# Editing a nanobody against a bacterial RNA helicase

The target surface covered by this nanobody combines the side of a helix, short strands and their adjoining loops, with acidic and polar groups scattered among hydrophobic ones. It belongs to an RNA helicase from Pseudomonadota, and the sequence may represent just one domain.

Target sequence: MNELDTVVDWMLIRLNQDTCLYQDDVIDYLIKANLEHLTAENAEGNQVLRDKVLAVFKQKTLDDVVWVQRGLYWRFRVLEDEPSRMARW

Starting nanobody: QLQLVESGGGLVQAGGSLRLSCTASGSASRMGWFRQGPGKEREFVAVISVSSGTQYYVDSVKGRFTISRDNAKNTLYLQMNSLKSEDTAVYYCAAIGYGPNPRWDYWGKGTRVTVSS

All structures and binding changes here are computed predictions, and none has been checked by experiment. Each design is compared with the parent sequence, meaning the best so far. Residues belong to the binder unless labelled as the target's, and numbering is sequential along each chain.

## S49->L + Y98->P + R103->L

Q: S49, Y98 and R103 only graze target D64, L79 and T19, respectively. What is the predicted binding consequence of these edits?

A: Decline. No reliable bound arrangement emerges, so contacts cannot show which edit is responsible.

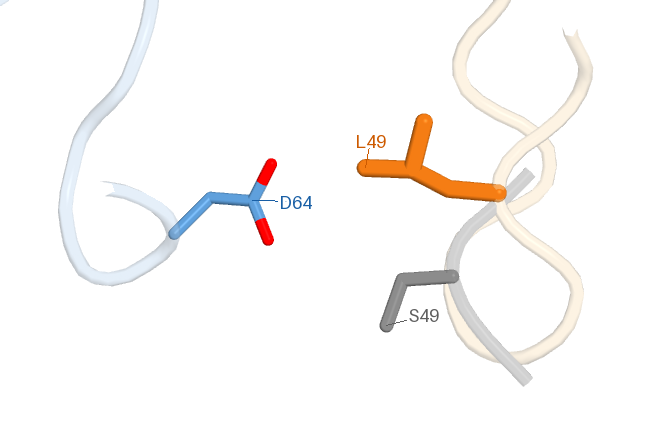
S49->L near target D64, with the old side chain gray, the new one orange and target residues blue. Here and below, any dashes link polar atoms that lie close in one sampled model; the text follows the consensus of the predictions, so the two can differ.

## R30->W + Y98->D + G99->S

Q: R30 rests against target D64 and F76, forming a salt bridge with the aspartate. Y98 and G99 brush target L79 and V78, respectively. Do these edits bring stronger predicted binding than the parent sequence has?

A: Yes, stronger binding is predicted, and all three carry forward. W30 keeps the packing and trades the salt bridge for a hydrogen bond to the backbone of target R77. D98 lies against target L79 and E80, while S99 makes only light contact.

Elsewhere, S29 gains contact with target V78 and a bond to the backbone of target L79, R42 gains a backbone hydrogen bond with target Q17, and P102 leaves target F76. Tryptophan's broad ring and NH donor plausibly suit this patch, although no edit is isolated.

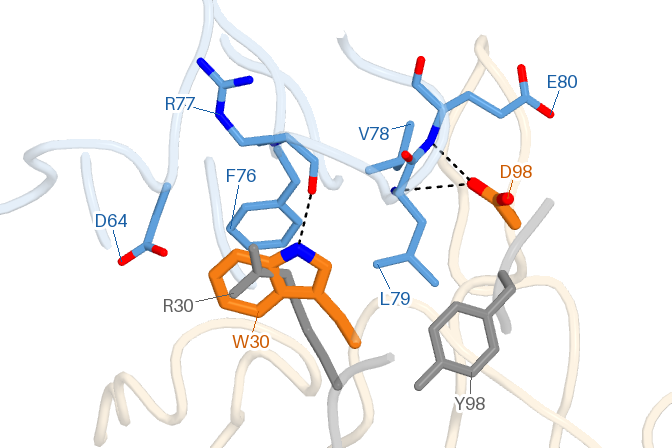
R30->W + Y98->D beside target D64 and F76 through E80.

## S29->Y

Q: S29 touches target V78 and hydrogen-bonds to the backbone of target L79. Imagine a binder differing from the parent sequence only by S29->Y. How would its affinity compare?

A: Lower affinity is expected. Y29 leans on target L79 without the hydrogen bond, and W30 loses its bond to target R77, though P102 regains target F76. The bulky ring probably disturbs the fit along the target's backbone.

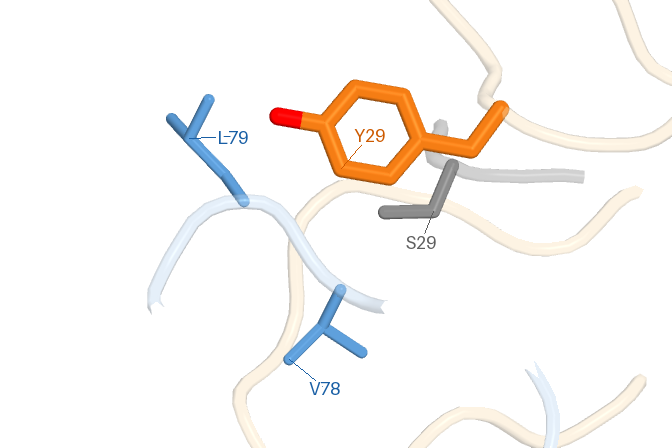
S29->Y beside target V78 and L79.

## S29->G + G97->A + R103->N

Q: S29 bonds to the backbone of target L79, while G97 and R103 skim target V78 and T19, respectively. Is this a gain-of-affinity combination?

A: No, it reduces predicted affinity. G29 and A97 make no lasting contact, and N103 only skims target T19. Losing the serine hydroxyl may contribute.

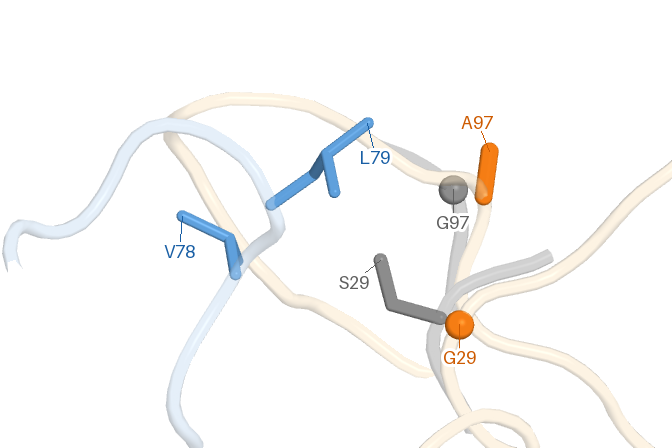
S29->G + G97->A near target V78 and L79.

## W30->Y + D98->G

Q: W30 contacts target D64, F76 and the R77 backbone, and D98 meets target L79 and E80. Quick question: do these edits make the nanobody bind better?

A: No, it is predicted to bind far worse, with no dependable placement. Tyrosine may fail to reproduce tryptophan's hydrogen bond, and glycine may loosen CDR3, the third binding loop.

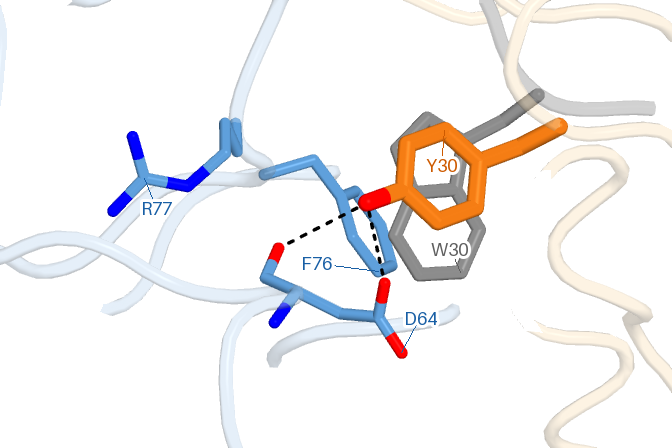
W30->Y beside target D64, F76 and R77.

## Q55->E + I96->K

Q: Q55 has no stable target contact, and I96 sits against target T19 and F76. What verdict describes the predicted effect of these edits on binding?

A: Improvement. Both join the parent sequence. E55 still has no stable contact, while K96 lies along target T19 and V78. P100 gains target R75, P102 moves from target R75 and V78 to target C20, and R103 gains a backbone hydrogen bond with target T19. Flexible lysine may let CDR3 settle differently, but E55 could also contribute.

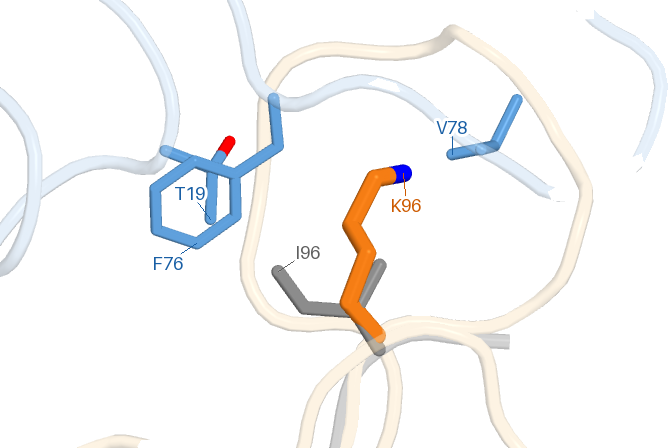
I96->K among target T19, F76 and V78.

## Y56->E

Q: Y56 presses against target N16 and D64 and hydrogen-bonds to the latter. Imagine changing only this residue to glutamate. How would affinity compare?

A: Predicted affinity is far lower, and no convincing complex forms. The likely cause is replacing a ring and a hydrogen-bond donor with negative charge beside target D64.

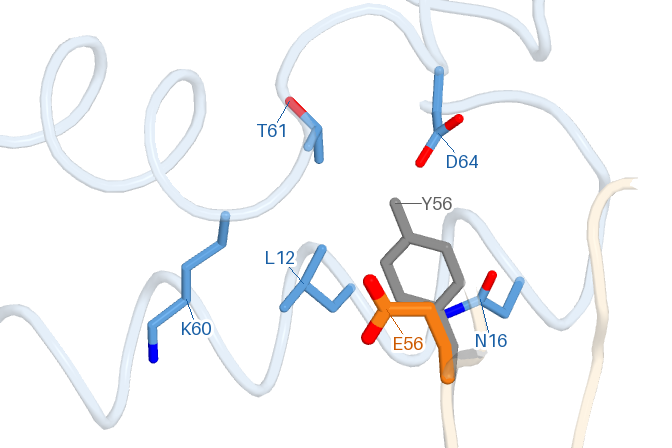
Y56->E laid onto the parent's pose, near target L12, N16, K60, T61 and D64.

## W30->Y + S99->G

Q: W30 lies on target D64 and F76 and bonds to the backbone of target R77, while S99 grazes target V78. Is this a gain-of-affinity pair?

A: No, computed affinity falls sharply, and the binding geometry is uncertain. W30 has more contacts to lose, making it the likelier cause, though added loop flexibility could matter.

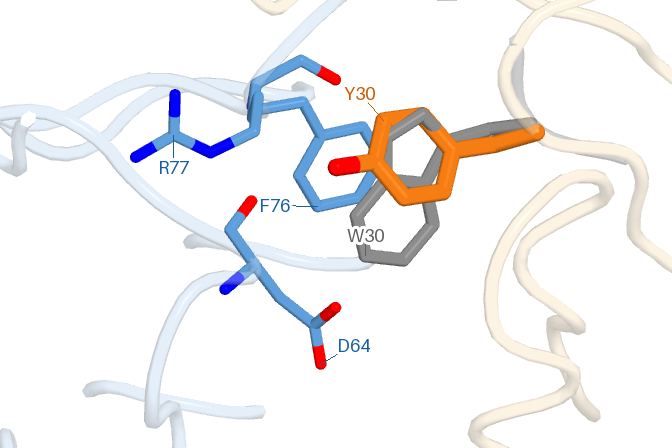
W30->Y overlaid on the parent's pose, with target D64, F76 and R77.

## V47->A + D98->M

Q: V47 touches target N16. D98 touches target L79, close to the like charge of target E80. Quickly, do these edits improve binding?

A: No, predicted binding is far worse, with no clear docking position. Any relief of charge repulsion is apparently outweighed, perhaps by lost valine packing or by methionine fitting poorly.

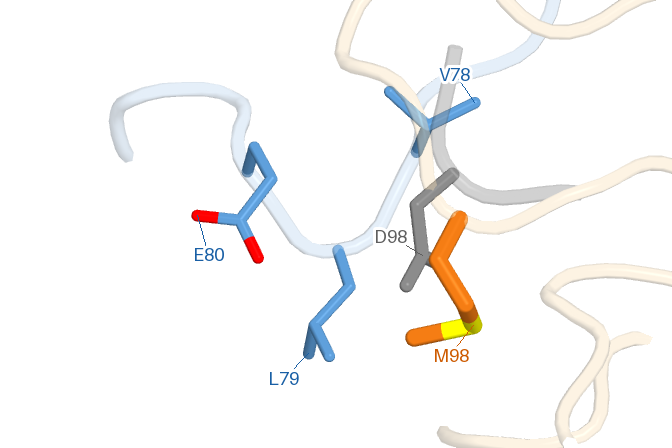
D98->M laid onto the parent's pose, beside target V78, L79 and E80.

## S29->N + K96->R

Q: S29 bonds to the backbone of target L79, and K96 contacts target T19 and V78. What do these edits do to predicted binding?

A: Decline. The drop is large, and the complex cannot be modelled reliably. Both edits keep the general chemistry but add bulk, which suggests limited room at one or both sites.

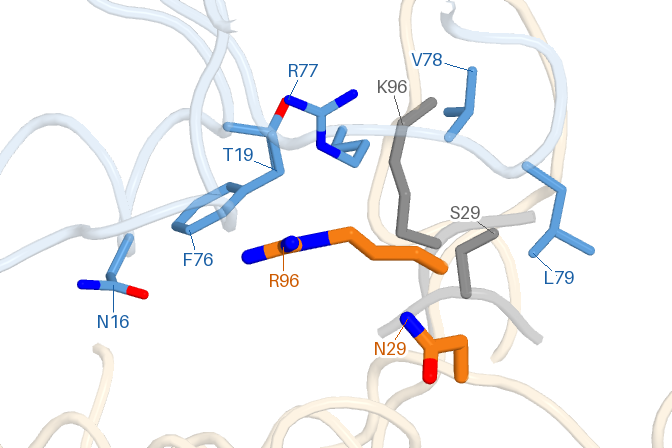
S29->N + K96->R near target N16, T19 and F76 through L79.

## W30->Y + S99->M + P102->Y

Q: W30 engages target D64, F76 and R77, S99 brushes target V78, and P102 rests on target C20. Do these edits bring stronger binding?

A: No, predicted binding weakens greatly, and no trustworthy arrangement appears. Losing tryptophan and crowding CDR3 are both plausible causes.

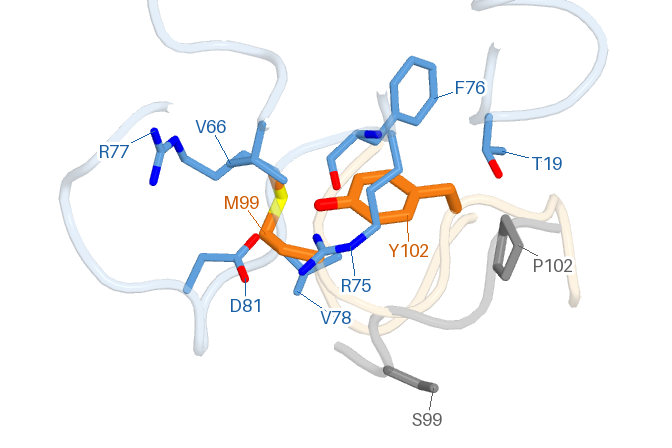
S99->M + P102->Y overlaid on the parent's pose, near target residues including T19 and R75 through V78.

## Y56->L + D98->G

Q: Y56 touches target N16 and bonds to target D64, and D98 meets target L79. Picture the parent sequence with just these edits. How would affinity compare?

A: Much lower affinity is predicted, and the binder shifts. L56 lands on target D9, L12 and I13, while G98 scarcely reaches target L79. W30 now touches target N16, and both W30 and S49 bond to target D64, but S29 loses target V78 and L79. Leucine cannot replace tyrosine's hydrogen bond, which may help hold the binder in place.

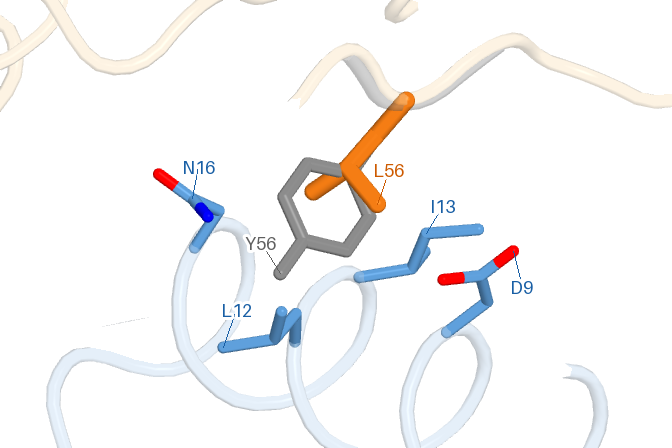
Y56->L near target D9, L12, I13 and N16, with the old binder laid onto the new pose.

## D98->F + P100->E

Q: D98 lies against target L79, and P100 against target R75. Do these edits yield a gain in affinity?

A: No, they greatly reduce predicted affinity and leave the placement unresolved. Glutamate could in principle pair with target R75, but proline's rigidity may matter more, and F98 may also hurt.

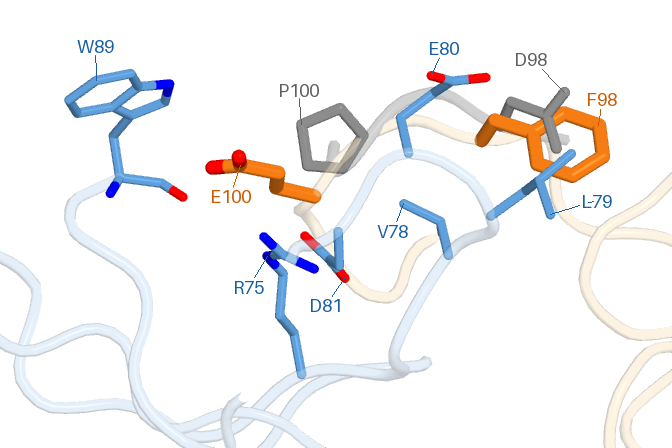
D98->F + P100->E laid onto the parent's pose, near target R75, V78 through D81, and W89.

## D98->Y

Q: D98 contacts target L79 near the negative charge of target E80. Quick question: does restoring tyrosine make binding better?

A: No, modelled binding is worse, although Y98 rests against target L79 and E80. Aspartate is favored here, for reasons the contacts do not explain.

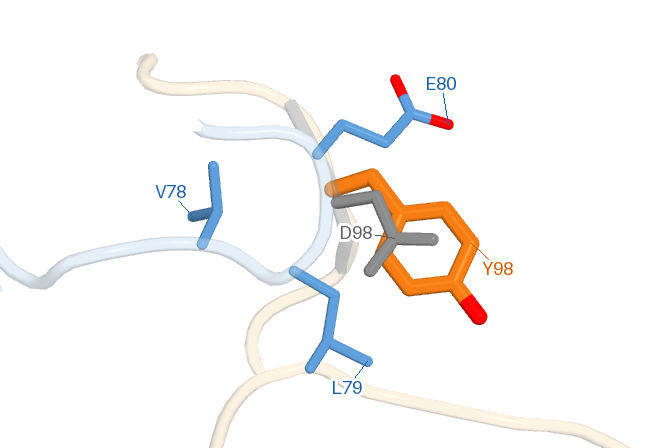
D98->Y beside target V78, L79 and E80.

## S52->H + D98->L

Q: S52 hydrogen-bonds to target D64, and D98 touches target L79. What is the predicted binding consequence of these edits?

A: Decline. H52 keeps the bond and adds contact with target D63, while L98 still meets target L79. These contacts offer no clear explanation.

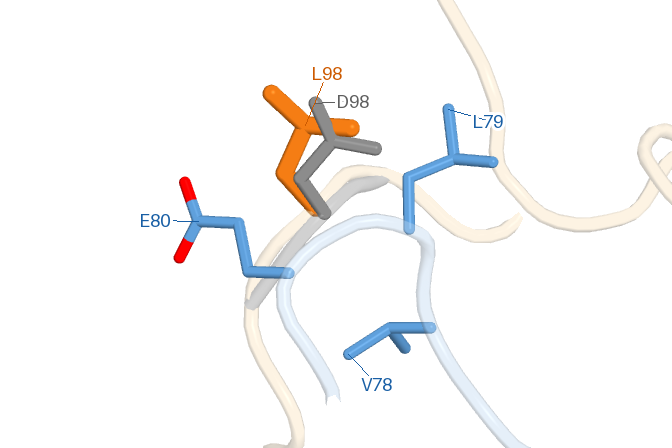
D98->L beside target V78, L79 and E80.

## W30->Y + D98->Y + S99->G

Q: W30 contacts target D64, F76 and R77, D98 meets target L79, and S99 skims target V78. Does this combination bind more strongly than the parent sequence?

A: No, predicted binding is far weaker, without a well-defined complex. This agrees with the separate losses from W30->Y + S99->G and from D98->Y.

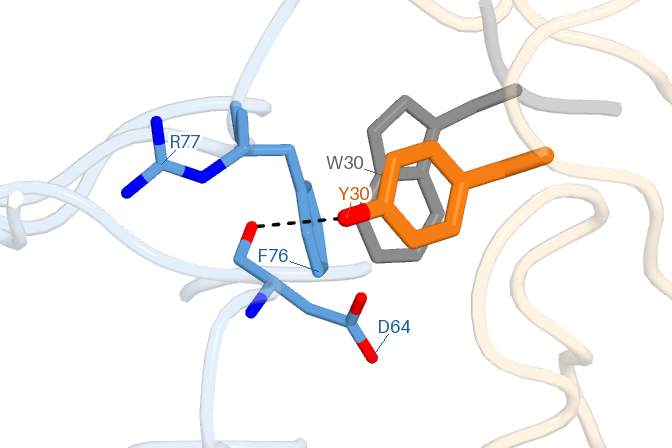
W30->Y with target D64, F76 and R77.

## S29->N + P100->M

Q: S29 engages target V78 and L79, and P100 sits on target R75. Imagine making only these two edits. How would affinity compare?

A: Far lower affinity is expected, and the binder's position is uncertain. Asparagine may not fit serine's niche, and methionine may leave CDR3 less constrained.

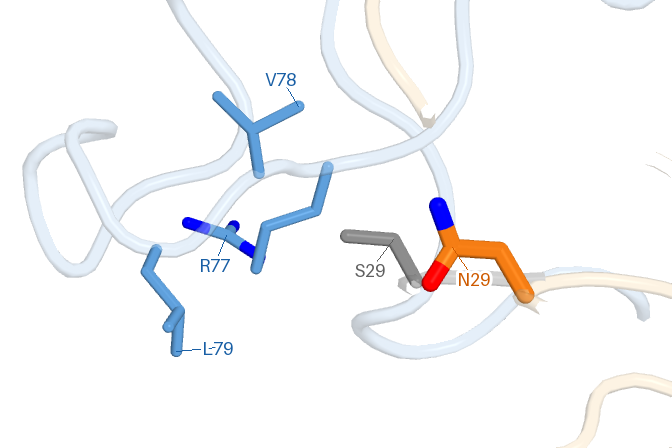
S29->N beside target R77, V78 and L79.

## T54->Y + K96->Y + G97->I

Q: T54 hydrogen-bonds to target D64, K96 contacts target T19 and V78, and G97 grazes that valine. Is this a gain-of-affinity set?

A: No, predicted affinity drops steeply. Y54 touches target D64 without bonding, Y96 adds target F76, and I97 remains marginal. Y56 loses its bond to target D64, while D98 and P100 lose their packing on target L79 and R75. The added bulk seems to displace useful contacts.

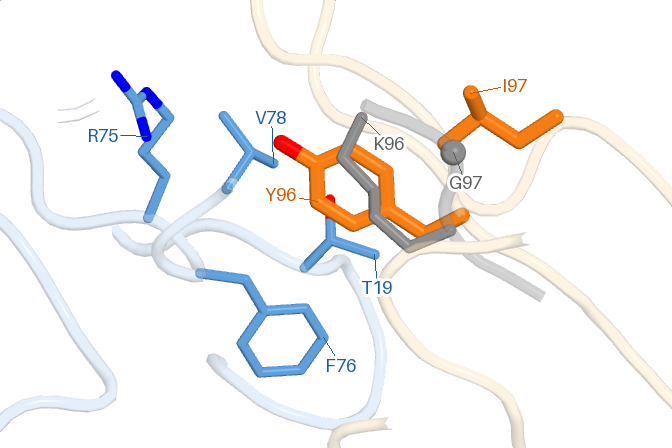
K96->Y + G97->I near target T19, R75, F76 and V78.

## R103->G

Q: R103 makes a backbone hydrogen bond with target T19. Briefly, does removing its side chain make the nanobody bind better?

A: Yes, predicted binding goes up, and the edit is kept. G103 retains that bond and adds a backbone-to-backbone bond with target D18, although K96 loses contact with target T19. Glycine probably lets the main chain approach in a way that larger residues hinder.

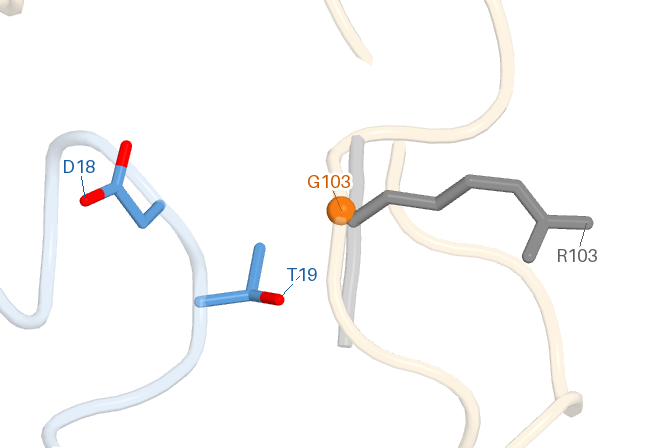
R103->G beside target D18 and T19.

## R30->W + Q55->E + I96->K + Y98->D + G99->S + R103->G

The best design carries these edits and is predicted to bind far better than the starting nanobody, with a confidently modelled interface.

Final sequence: QLQLVESGGGLVQAGGSLRLSCTASGSASWMGWFRQGPGKEREFVAVISVSSGTEYYVDSVKGRFTISRDNAKNTLYLQMNSLKSEDTAVYYCAAKGDSPNPGWDYWGKGTRVTVSS

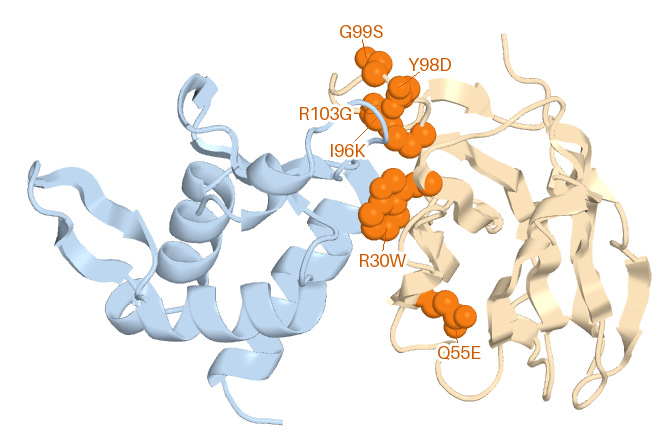
The whole final complex, with the target pale blue, the binder pale orange and side chains that differ from the start as orange spheres.

## What this target wants from a binder

Along target F76 through L79, the predictions favor packing combined with hydrogen bonds to the target's backbone, supplied by a large tryptophan at binder position 30 and a small serine at 29. Around target D64, they favor the neutral hydroxyl donors of binder S52, T54 and Y56. Binder F34, F44, V47 and W104 cover the helix end around target N16 and Q17.

In CDR3, the favored pattern is lysine at 96 against target V78, aspartate at 98 against target L79, prolines at 100 and 102 against target R75 and C20, and glycine at 103 for backbone bonding. Of these, only positions 98 and 103 are tested by single edits.

The predictions argue against a bulky ring at 29, an acid at 56, and replacing D98 merely because target E80 shares its charge. Every design with tyrosine at 30 or without one of those prolines also fares far worse, though always alongside other edits.